The target was a reverse transcriptase (RNA-dependent DNA polymerase) from Bacillota.

Target sequence: MSELLEQILSRDNMFAALNKVKANKGAGGIDGISTEEIDQYLKDNWVEIRDKIRRRKYKPKPVRRVEIPKPNGGVRNLGIPTIVDRVIEQAIAQVLTPIAEPYF

Starting binder sequence: GPNDDIEGRFNLEEKIGDKIYVKTLVLYKDKVYLGLTPLDEYDPDESPLDGLGFPISSLGPELQEEFKEALKFFPYYNNQ

Backbone model:
Amino acid sequence: MSELLEQILSRDNMFAALNKVKANKGAGGIDGISTEEIDQYLKDNWVEIRDKIRRRKYKPKPVRRVEIPKPNGGVRNLGIPTIVDRVIEQAIAQVLTPIAEPYF
Amino acid sequence: GPNDDIEGRFNLEEKIGDKIYVKTLVLYKDKVYLGLTPLDEYDPDESPLDGLGFPISSLGPELQEEFKEALKFFPYYNNQ
């Protein structure tokens, strides 16, 4: 069992990540789940998602491509992850960043 | 190019003061790099490889493997 993965998936860390993502209120990804819907979605799906992550079977969904104007014309293509994937990403960052930052 | 050799990449948006930044961790040739760029200046086709990376072996073998796995887990902003 990976101790780092279990720290990422811990109840406290996941709640902190969820709250951070909800506070930022970003656009939704390809699954159409909004920050207003995420609580109920995770109530219904988190055990299955967490089990897949533990078994290394979870795959993040494709990002939704959006174009953002550049200051001087033209566009950037950005990918917006689903809200669920952003929560997982935030949870990982909360654990990895304190480990990495002292080395910079 | 250098993006072809990236072993893992992790981006997240963070509000610092009045601005939103993209924090980027990249695993490239056994080094971890960190970028912090204002969102309005961020280019997903660029990677923060021009700074000093830290060797991932500095974490020791068990933590190194877990760190690599976590960095490879996630989609990035760039051209997927």

All structures and binding outcomes reported here came from computation rather than experiment.

## Round 1: position 12

The binder variant with L to V at position 12 was predicted to bind far more strongly. In the binder's first strand, L12 had rested against target A93, whereas V12 also reached E89 and Q90. Valine's branched side chain suits strands and may have fitted this target helix more closely. Although binder Q80 lost a backbone hydrogen bond to target R65, the variant became the parent sequence.

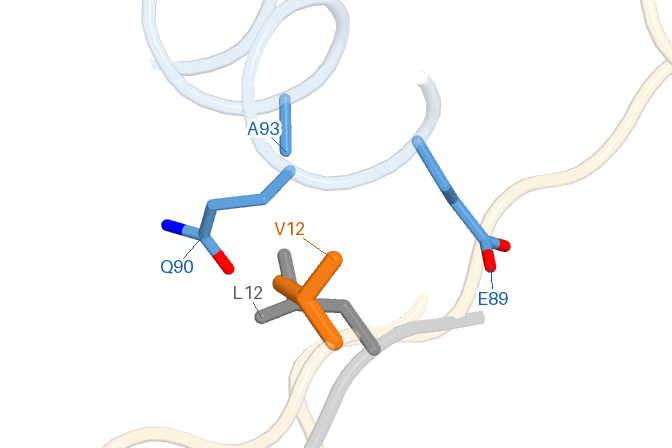
L to V at position 12, with the old side chain gray, the new one orange and target E89, Q90 and A93 blue. Only one of the repeated predictions is pictured each time, with dashes for its possible hydrogen bonds; some don't hold up in repeat predictions, and the text doesn't count them.

## Round 2: positions 54 and 69

F to M at position 54 and E to W at position 69 were modeled together and appeared to impair binding. In the fourth strand, M54 retained target A100 and Y103 but lost F104. In the helix, W69 exchanged a salt bridge with target R56 for packing against L5, I53 and R56. Either loss could have mattered, and neither mutation was kept.

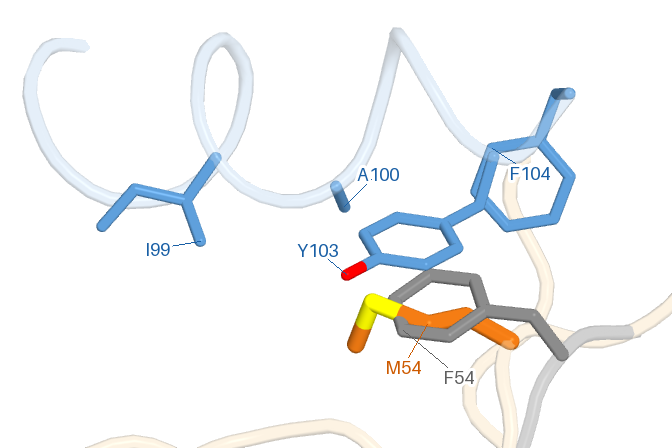
F to M at position 54, beside target A100, Y103 and F104.

## Round 3: position 73

Against the parent sequence, F to I at position 73 was predicted to be about equivalent. This helix residue kept target I53 and I92, gave up Y58 and I88, and gained L5, while binder D45 formed a salt bridge with target R65. The aromatic ring seemed dispensable, but the parent sequence stood.

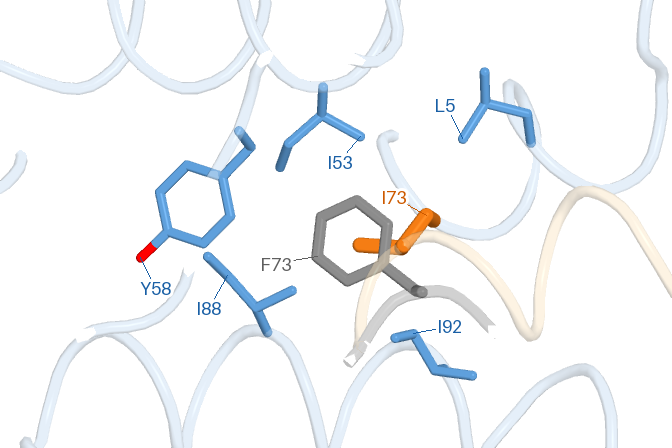
F to I at position 73, among target L5, I53, Y58, I88 and I92.

## Round 4: positions 13 and 58

The computed effect of E to Y at position 13 with S to V at position 58 was reduced target engagement. Y13 gained a backbone hydrogen bond to target N24, and V58 met target Y103 as serine had. The cost may have arisen elsewhere: binder E66 lost its hydrogen bond to target S2 and approached the similarly charged E3, while binder F73 lost target Y58 and I88. Both mutations were dropped.

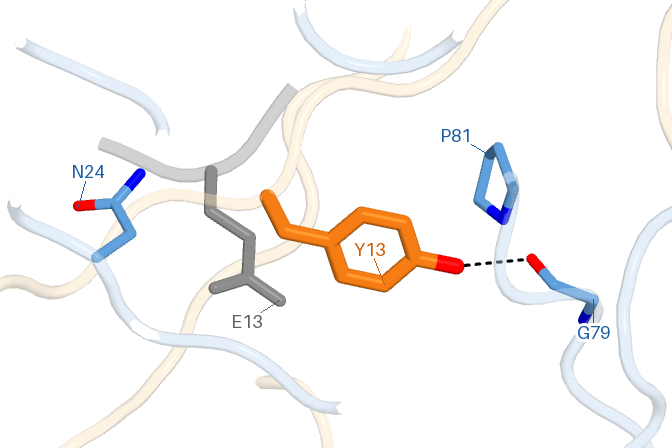
E to Y at position 13, near target N24, G79 and P81.

## Round 5: positions 23 and 66

The variant with K to Y at position 23 and E to R at position 66 was expected to bind far less strongly. Y23 settled against target T97, which lysine had only grazed. R66 formed a salt bridge with target E3 but surrendered glutamate's hydrogen bonds to S2 and the backbone of E3 and L4. A carboxylate suits the exposed amides at the start of a helix, a role arginine presumably could not fill. The binder also shifted on the target, and the pair was rejected.

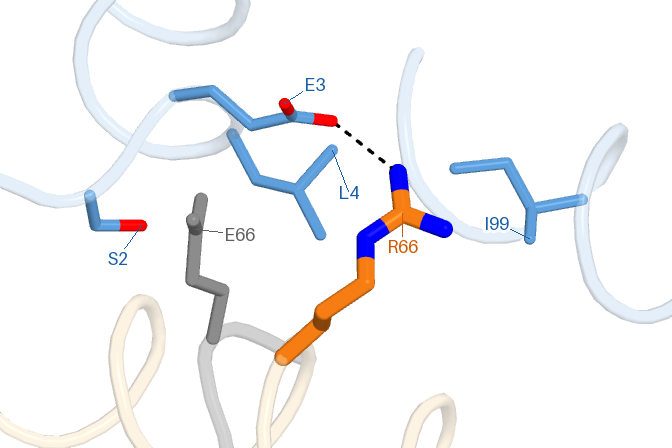
E to R at position 66, beside target S2, E3 and L4.

## Round 6: positions 14 and 43

Modeling E to V at position 14 with D to E at position 43 suggested impaired binding. V14 lost glutamate's marginal contact with target K20, while loop residue E43 kept the salt bridge to target K70 and added another to R76. These contacts did not explain the decline. Neither mutation was retained.

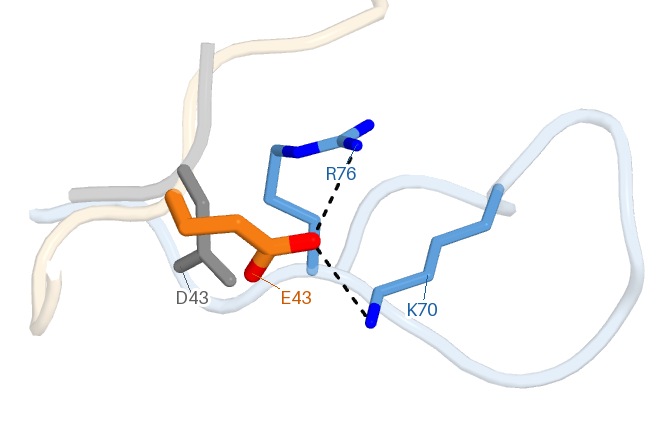
D to E at position 43, with target K70 and R76.

## Round 7: positions 10 and 60

Relative to the parent sequence, F to I at position 10 with G to P at position 60 gave stronger predicted binding. I10 held target E89, I92 and A93 but released L96. Binder P60 brushed target Y103, where glycine had made no stable contact. Isoleucine may have suited the strand, or proline may have stiffened the loop, but their effects were not separated. Both entered the parent sequence.

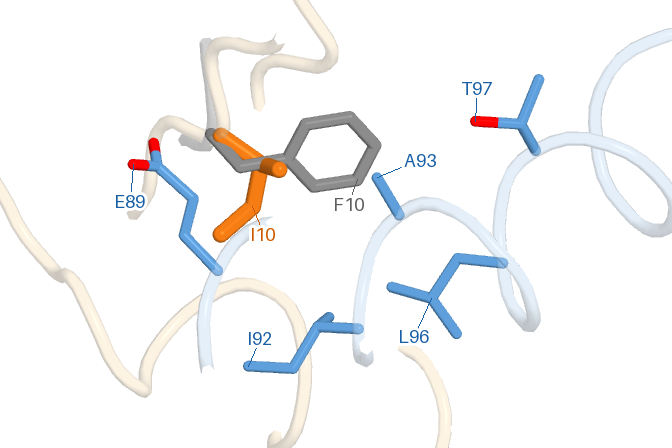
F to I at position 10, facing target E89, I92, A93 and L96.

## Round 8: position 54

With F to D at position 54, computed target engagement was reduced. Phenylalanine had lain against target A100, Y103 and F104, whereas aspartate made no lasting contact, probably because a short, charged side chain matched this nonpolar patch poorly. New contacts from binder L34 and P55 to target A100 did not compensate, and F54 stayed.

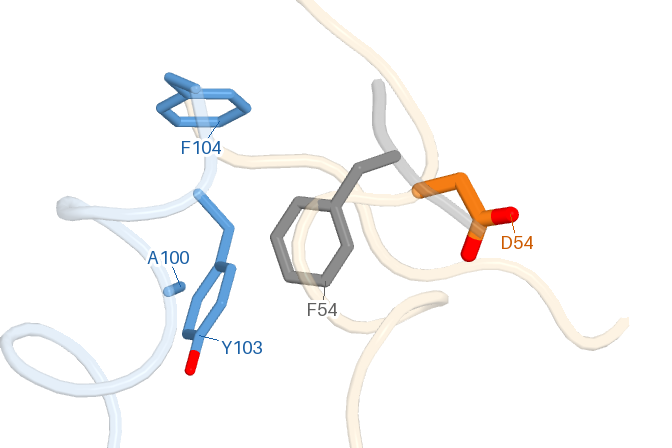
F to D at position 54, beside target A100, Y103 and F104.

## Round 9: positions 67 and 73

The variant with F to V at position 67 and F to I at position 73 was predicted to bind more strongly. Both helix residues touched less of the target: V67 kept target L96 but lost I99 and A100, and I73 kept only target I92. The contacts did not explain the gain, although smaller side chains may have let the helix sit more comfortably. The mutation at 73 had been neutral in an earlier background, hinting at position 67 or the combination. Both were carried forward.

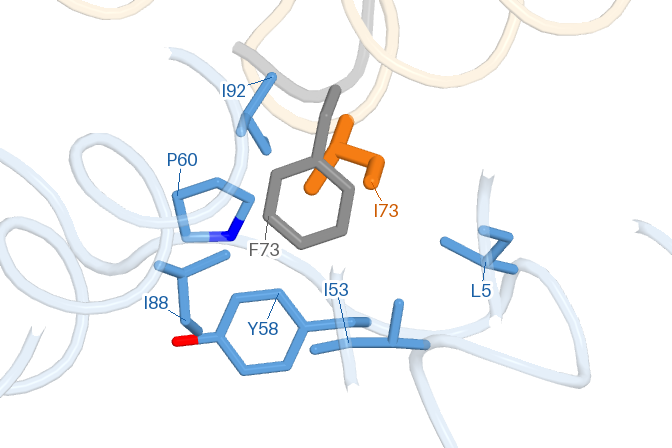
F to I at position 73, among target I53, Y58, P60, I88 and I92.

## Round 10: positions 33 and 78

Y to F at position 33 and N to Q at position 78, modeled jointly, appeared to leave binding essentially unaffected. Either ring at 33 only skimmed target F104, and Q78 lost a faint contact with target R65. Both positions seemed peripheral, and the parent sequence was retained.

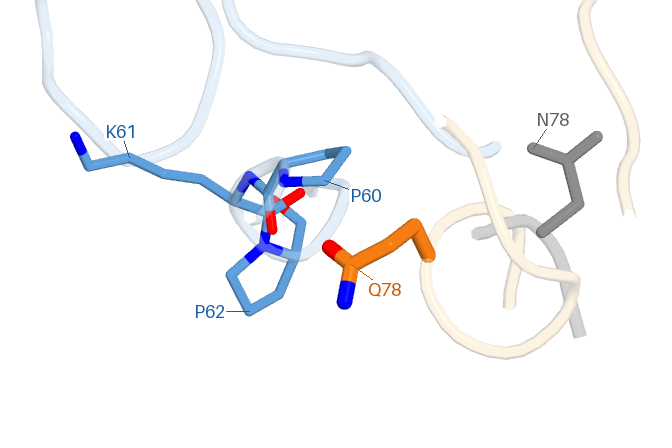
N to Q at position 78, with the old binder overlaid on the new pose near target P60, K61 and P62.

## Round 11: positions 10 and 52

Compared with the parent sequence, I to A at position 10 with L to F at position 52 gave far weaker predicted binding. A10 kept target I92 but lost E89 and A93, plausibly because a methyl group could not fill the space. F52 scarcely reached target F104, against which leucine had packed. Binder V12 and L25 also lost target E89 and A93, respectively. The pair was discarded.

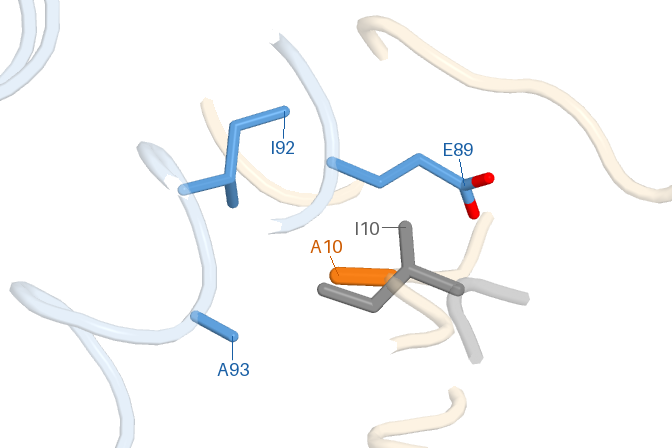
I to A at position 10, facing target E89, I92 and A93.

## Round 12: positions 10 and 39

The predicted effect of I to K at position 10 with L to K at position 39 was greatly reduced engagement. K10 retained target E89 and I92 but lost A93, and may have placed a charge in largely nonpolar surroundings. K39 lost the loop's backbone hydrogen bond from that position to target R76. Binder V12 and L25 again lost target E89 and A93. Neither lysine was kept.

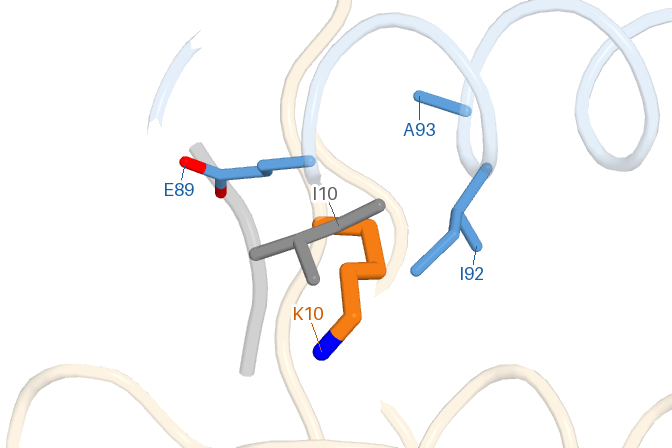
I to K at position 10, facing target E89, I92 and A93.

## Round 13: position 69

The variant with E to D at position 69 was expected to bind about as strongly. The shorter acid preserved the salt bridge to target R56, suggesting that charge mattered more here than length. E69 remained.

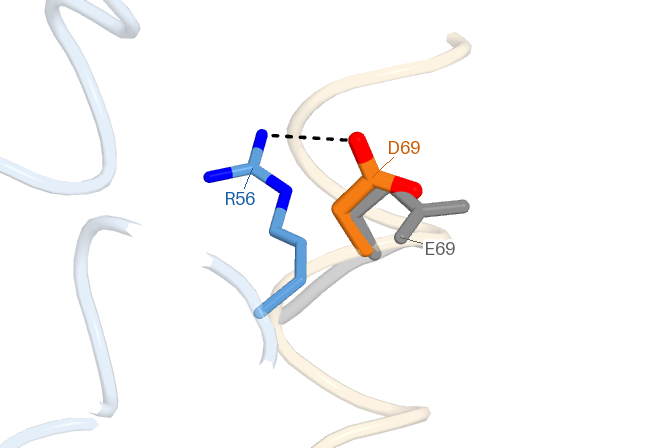
E to D at position 69, opposite target R56.

## Round 14: positions 54 and 74

When modeled, F to K at position 54 with F to L at position 74 appeared to impair binding. K54 no longer engaged target A100, Y103 or F104, echoing aspartate in the same place. Loop residue L74 kept most of phenylalanine's partners, trading target D85 for Y58. The vacated patch was a plausible cause, though not an isolated one, and both mutations were set aside.

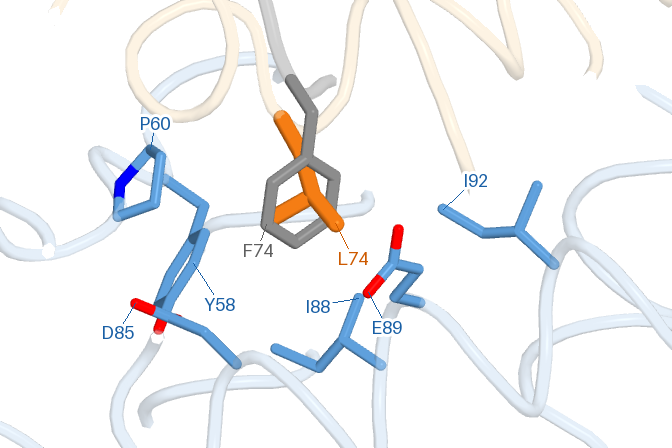
F to L at position 74, among target Y58, P60, D85, I88, E89 and I92.

## Round 15: position 39

Against the parent sequence, L to Q at position 39 was computed to be roughly equivalent. The hydrogen bond to target R76 persisted, as a backbone interaction can despite a new side chain. Binder I10 lost target A93 without evident cost. L39 was retained.

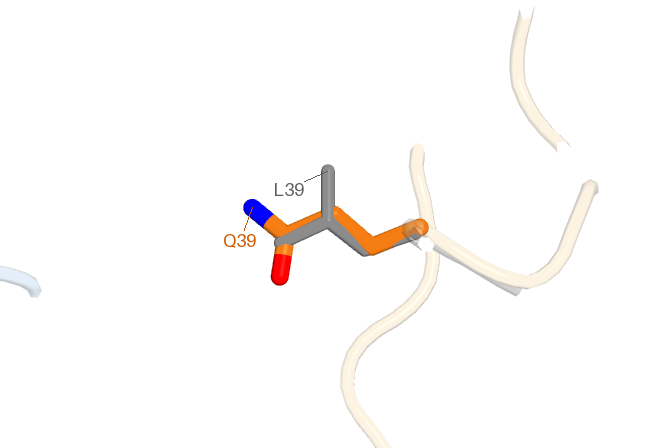
L to Q at position 39, with no target residue near enough to be drawn.

## Round 16: positions 34 and 74

With L to W at position 34 and F to L at position 74, predicted engagement was reduced. In the third strand, W34 met target F104 as leucine had, so its bulk added no partner. L74 again traded target D85 for Y58, and binder V67 lost target L96. The decline of both variants carrying L74 suggested, without proving, a preference for phenylalanine. The parent sequence stood.

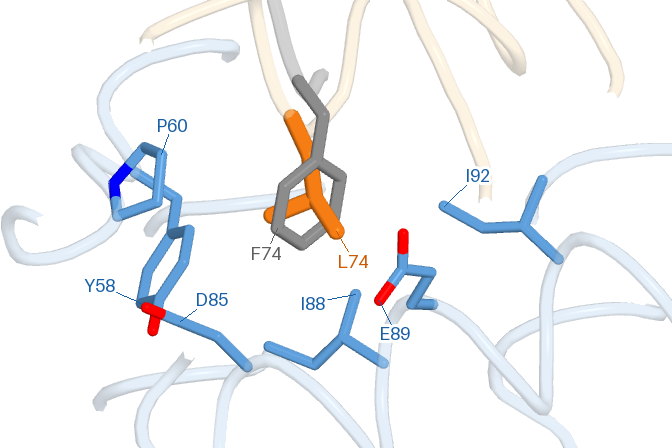
F to L at position 74, beside target Y58, P60, D85, I88, E89 and I92.

## Round 17: positions 54 and 67

The variant with F to K at position 54 and V to F at position 67 was predicted to bind about as strongly. This time K54 lay along target Y103 and F104 and hydrogen-bonded to the Y103 backbone, while F67 regained target I99 and A100. Lysine's long aliphatic stem could apparently stand in for the ring in this setting, perhaps helped by the larger residue at 67. Neither mutation was adopted.

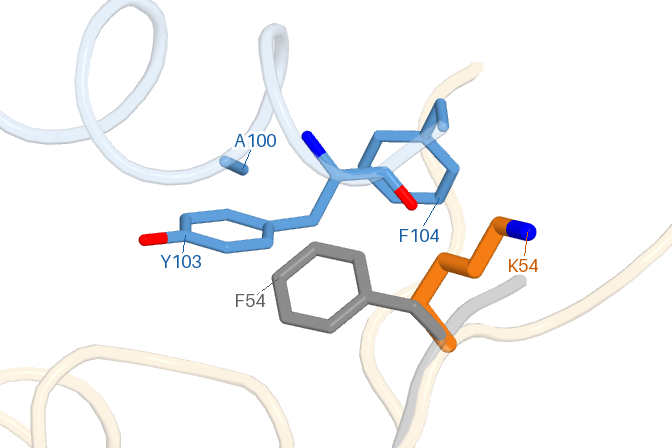
F to K at position 54, beside target A100, Y103 and F104.

## Round 18: positions 11 and 44

Modeling N to Y at position 11 with P to L at position 44 indicated little change in binding. Y11 kept the backbone hydrogen bond to target E89 and reached P81. L44 traded target L78 for R65 and formed a main-chain hydrogen bond with N77. Loss of the salt bridge between binder D43 and target K70 may have offset these gains. The pair was not carried forward.

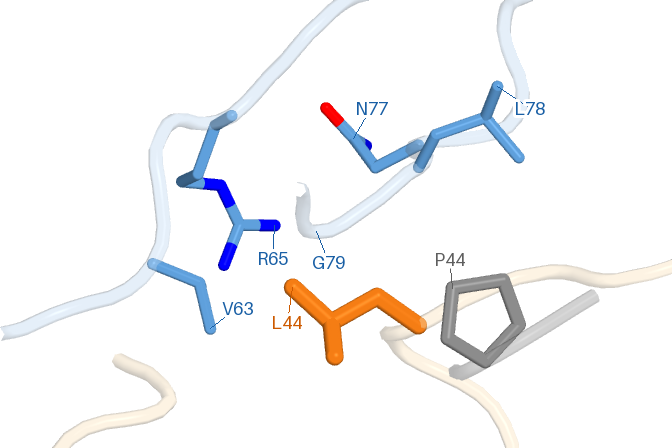
P to L at position 44, near target R65, N77 and L78.

## Round 19: position 33

Relative to the parent sequence, Y to F at position 33 alone gave comparable predicted binding. Both rings made only glancing contact with target F104, so the hydroxyl seemed to contribute little. Y33 stayed.

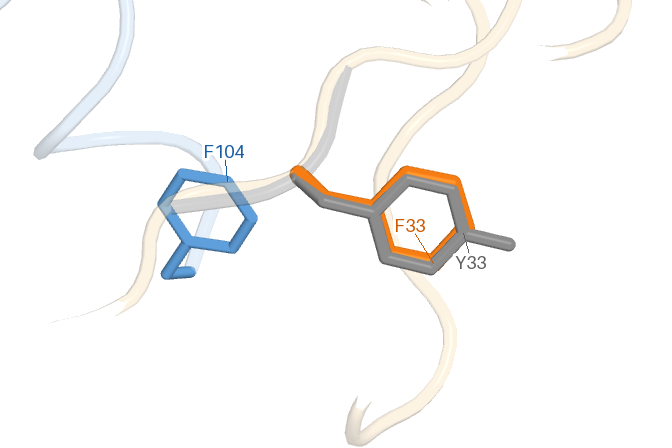
Y to F at position 33, near target F104.

## The preferred design and its interface

The best design was that of round 9, predicted to bind far more strongly than the starting binder. It carried I10, V12, P60, V67 and I73.

Final binder sequence: GPNDDIEGRINVEEKIGDKIYVKTLVLYKDKVYLGLTPLDEYDPDESPLDGLGFPISSLPPELQEEVKEALKIFPYYNNQ

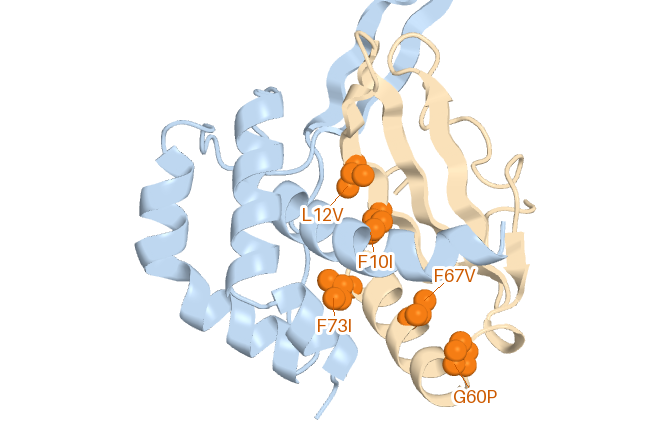
The final complex, with the target pale blue, the binder pale orange and side chains that differ from the start as orange spheres.

The predictions favored compact, branched hydrophobic side chains against the target helix from E89 to L96, supplied by binder I10, V12, V67 and I73. Only valine at 12 was shown to help by itself; the others, and proline at 60, were adopted in pairs. On either side, the predictions favored phenylalanine at binder position 54, against target A100, Y103 and F104, and less certainly at 74, against target P60, I88 and I92.

Around this core, the preferred binder placed acids at 66 for the start of the target's first helix, at 69 for target R56 and at 43 for target K70. It also kept backbone hydrogen bonds from position 11 to target E89 and from 39 and 42 to target R76. The predictions argued against aspartate at 54 and, from paired mutations only, against alanine or lysine at 10 and arginine at 66, while lysine at 54 was tolerated only alongside F67. Overall, they favored side chains that fitted their patch over added bulk or additional contacts.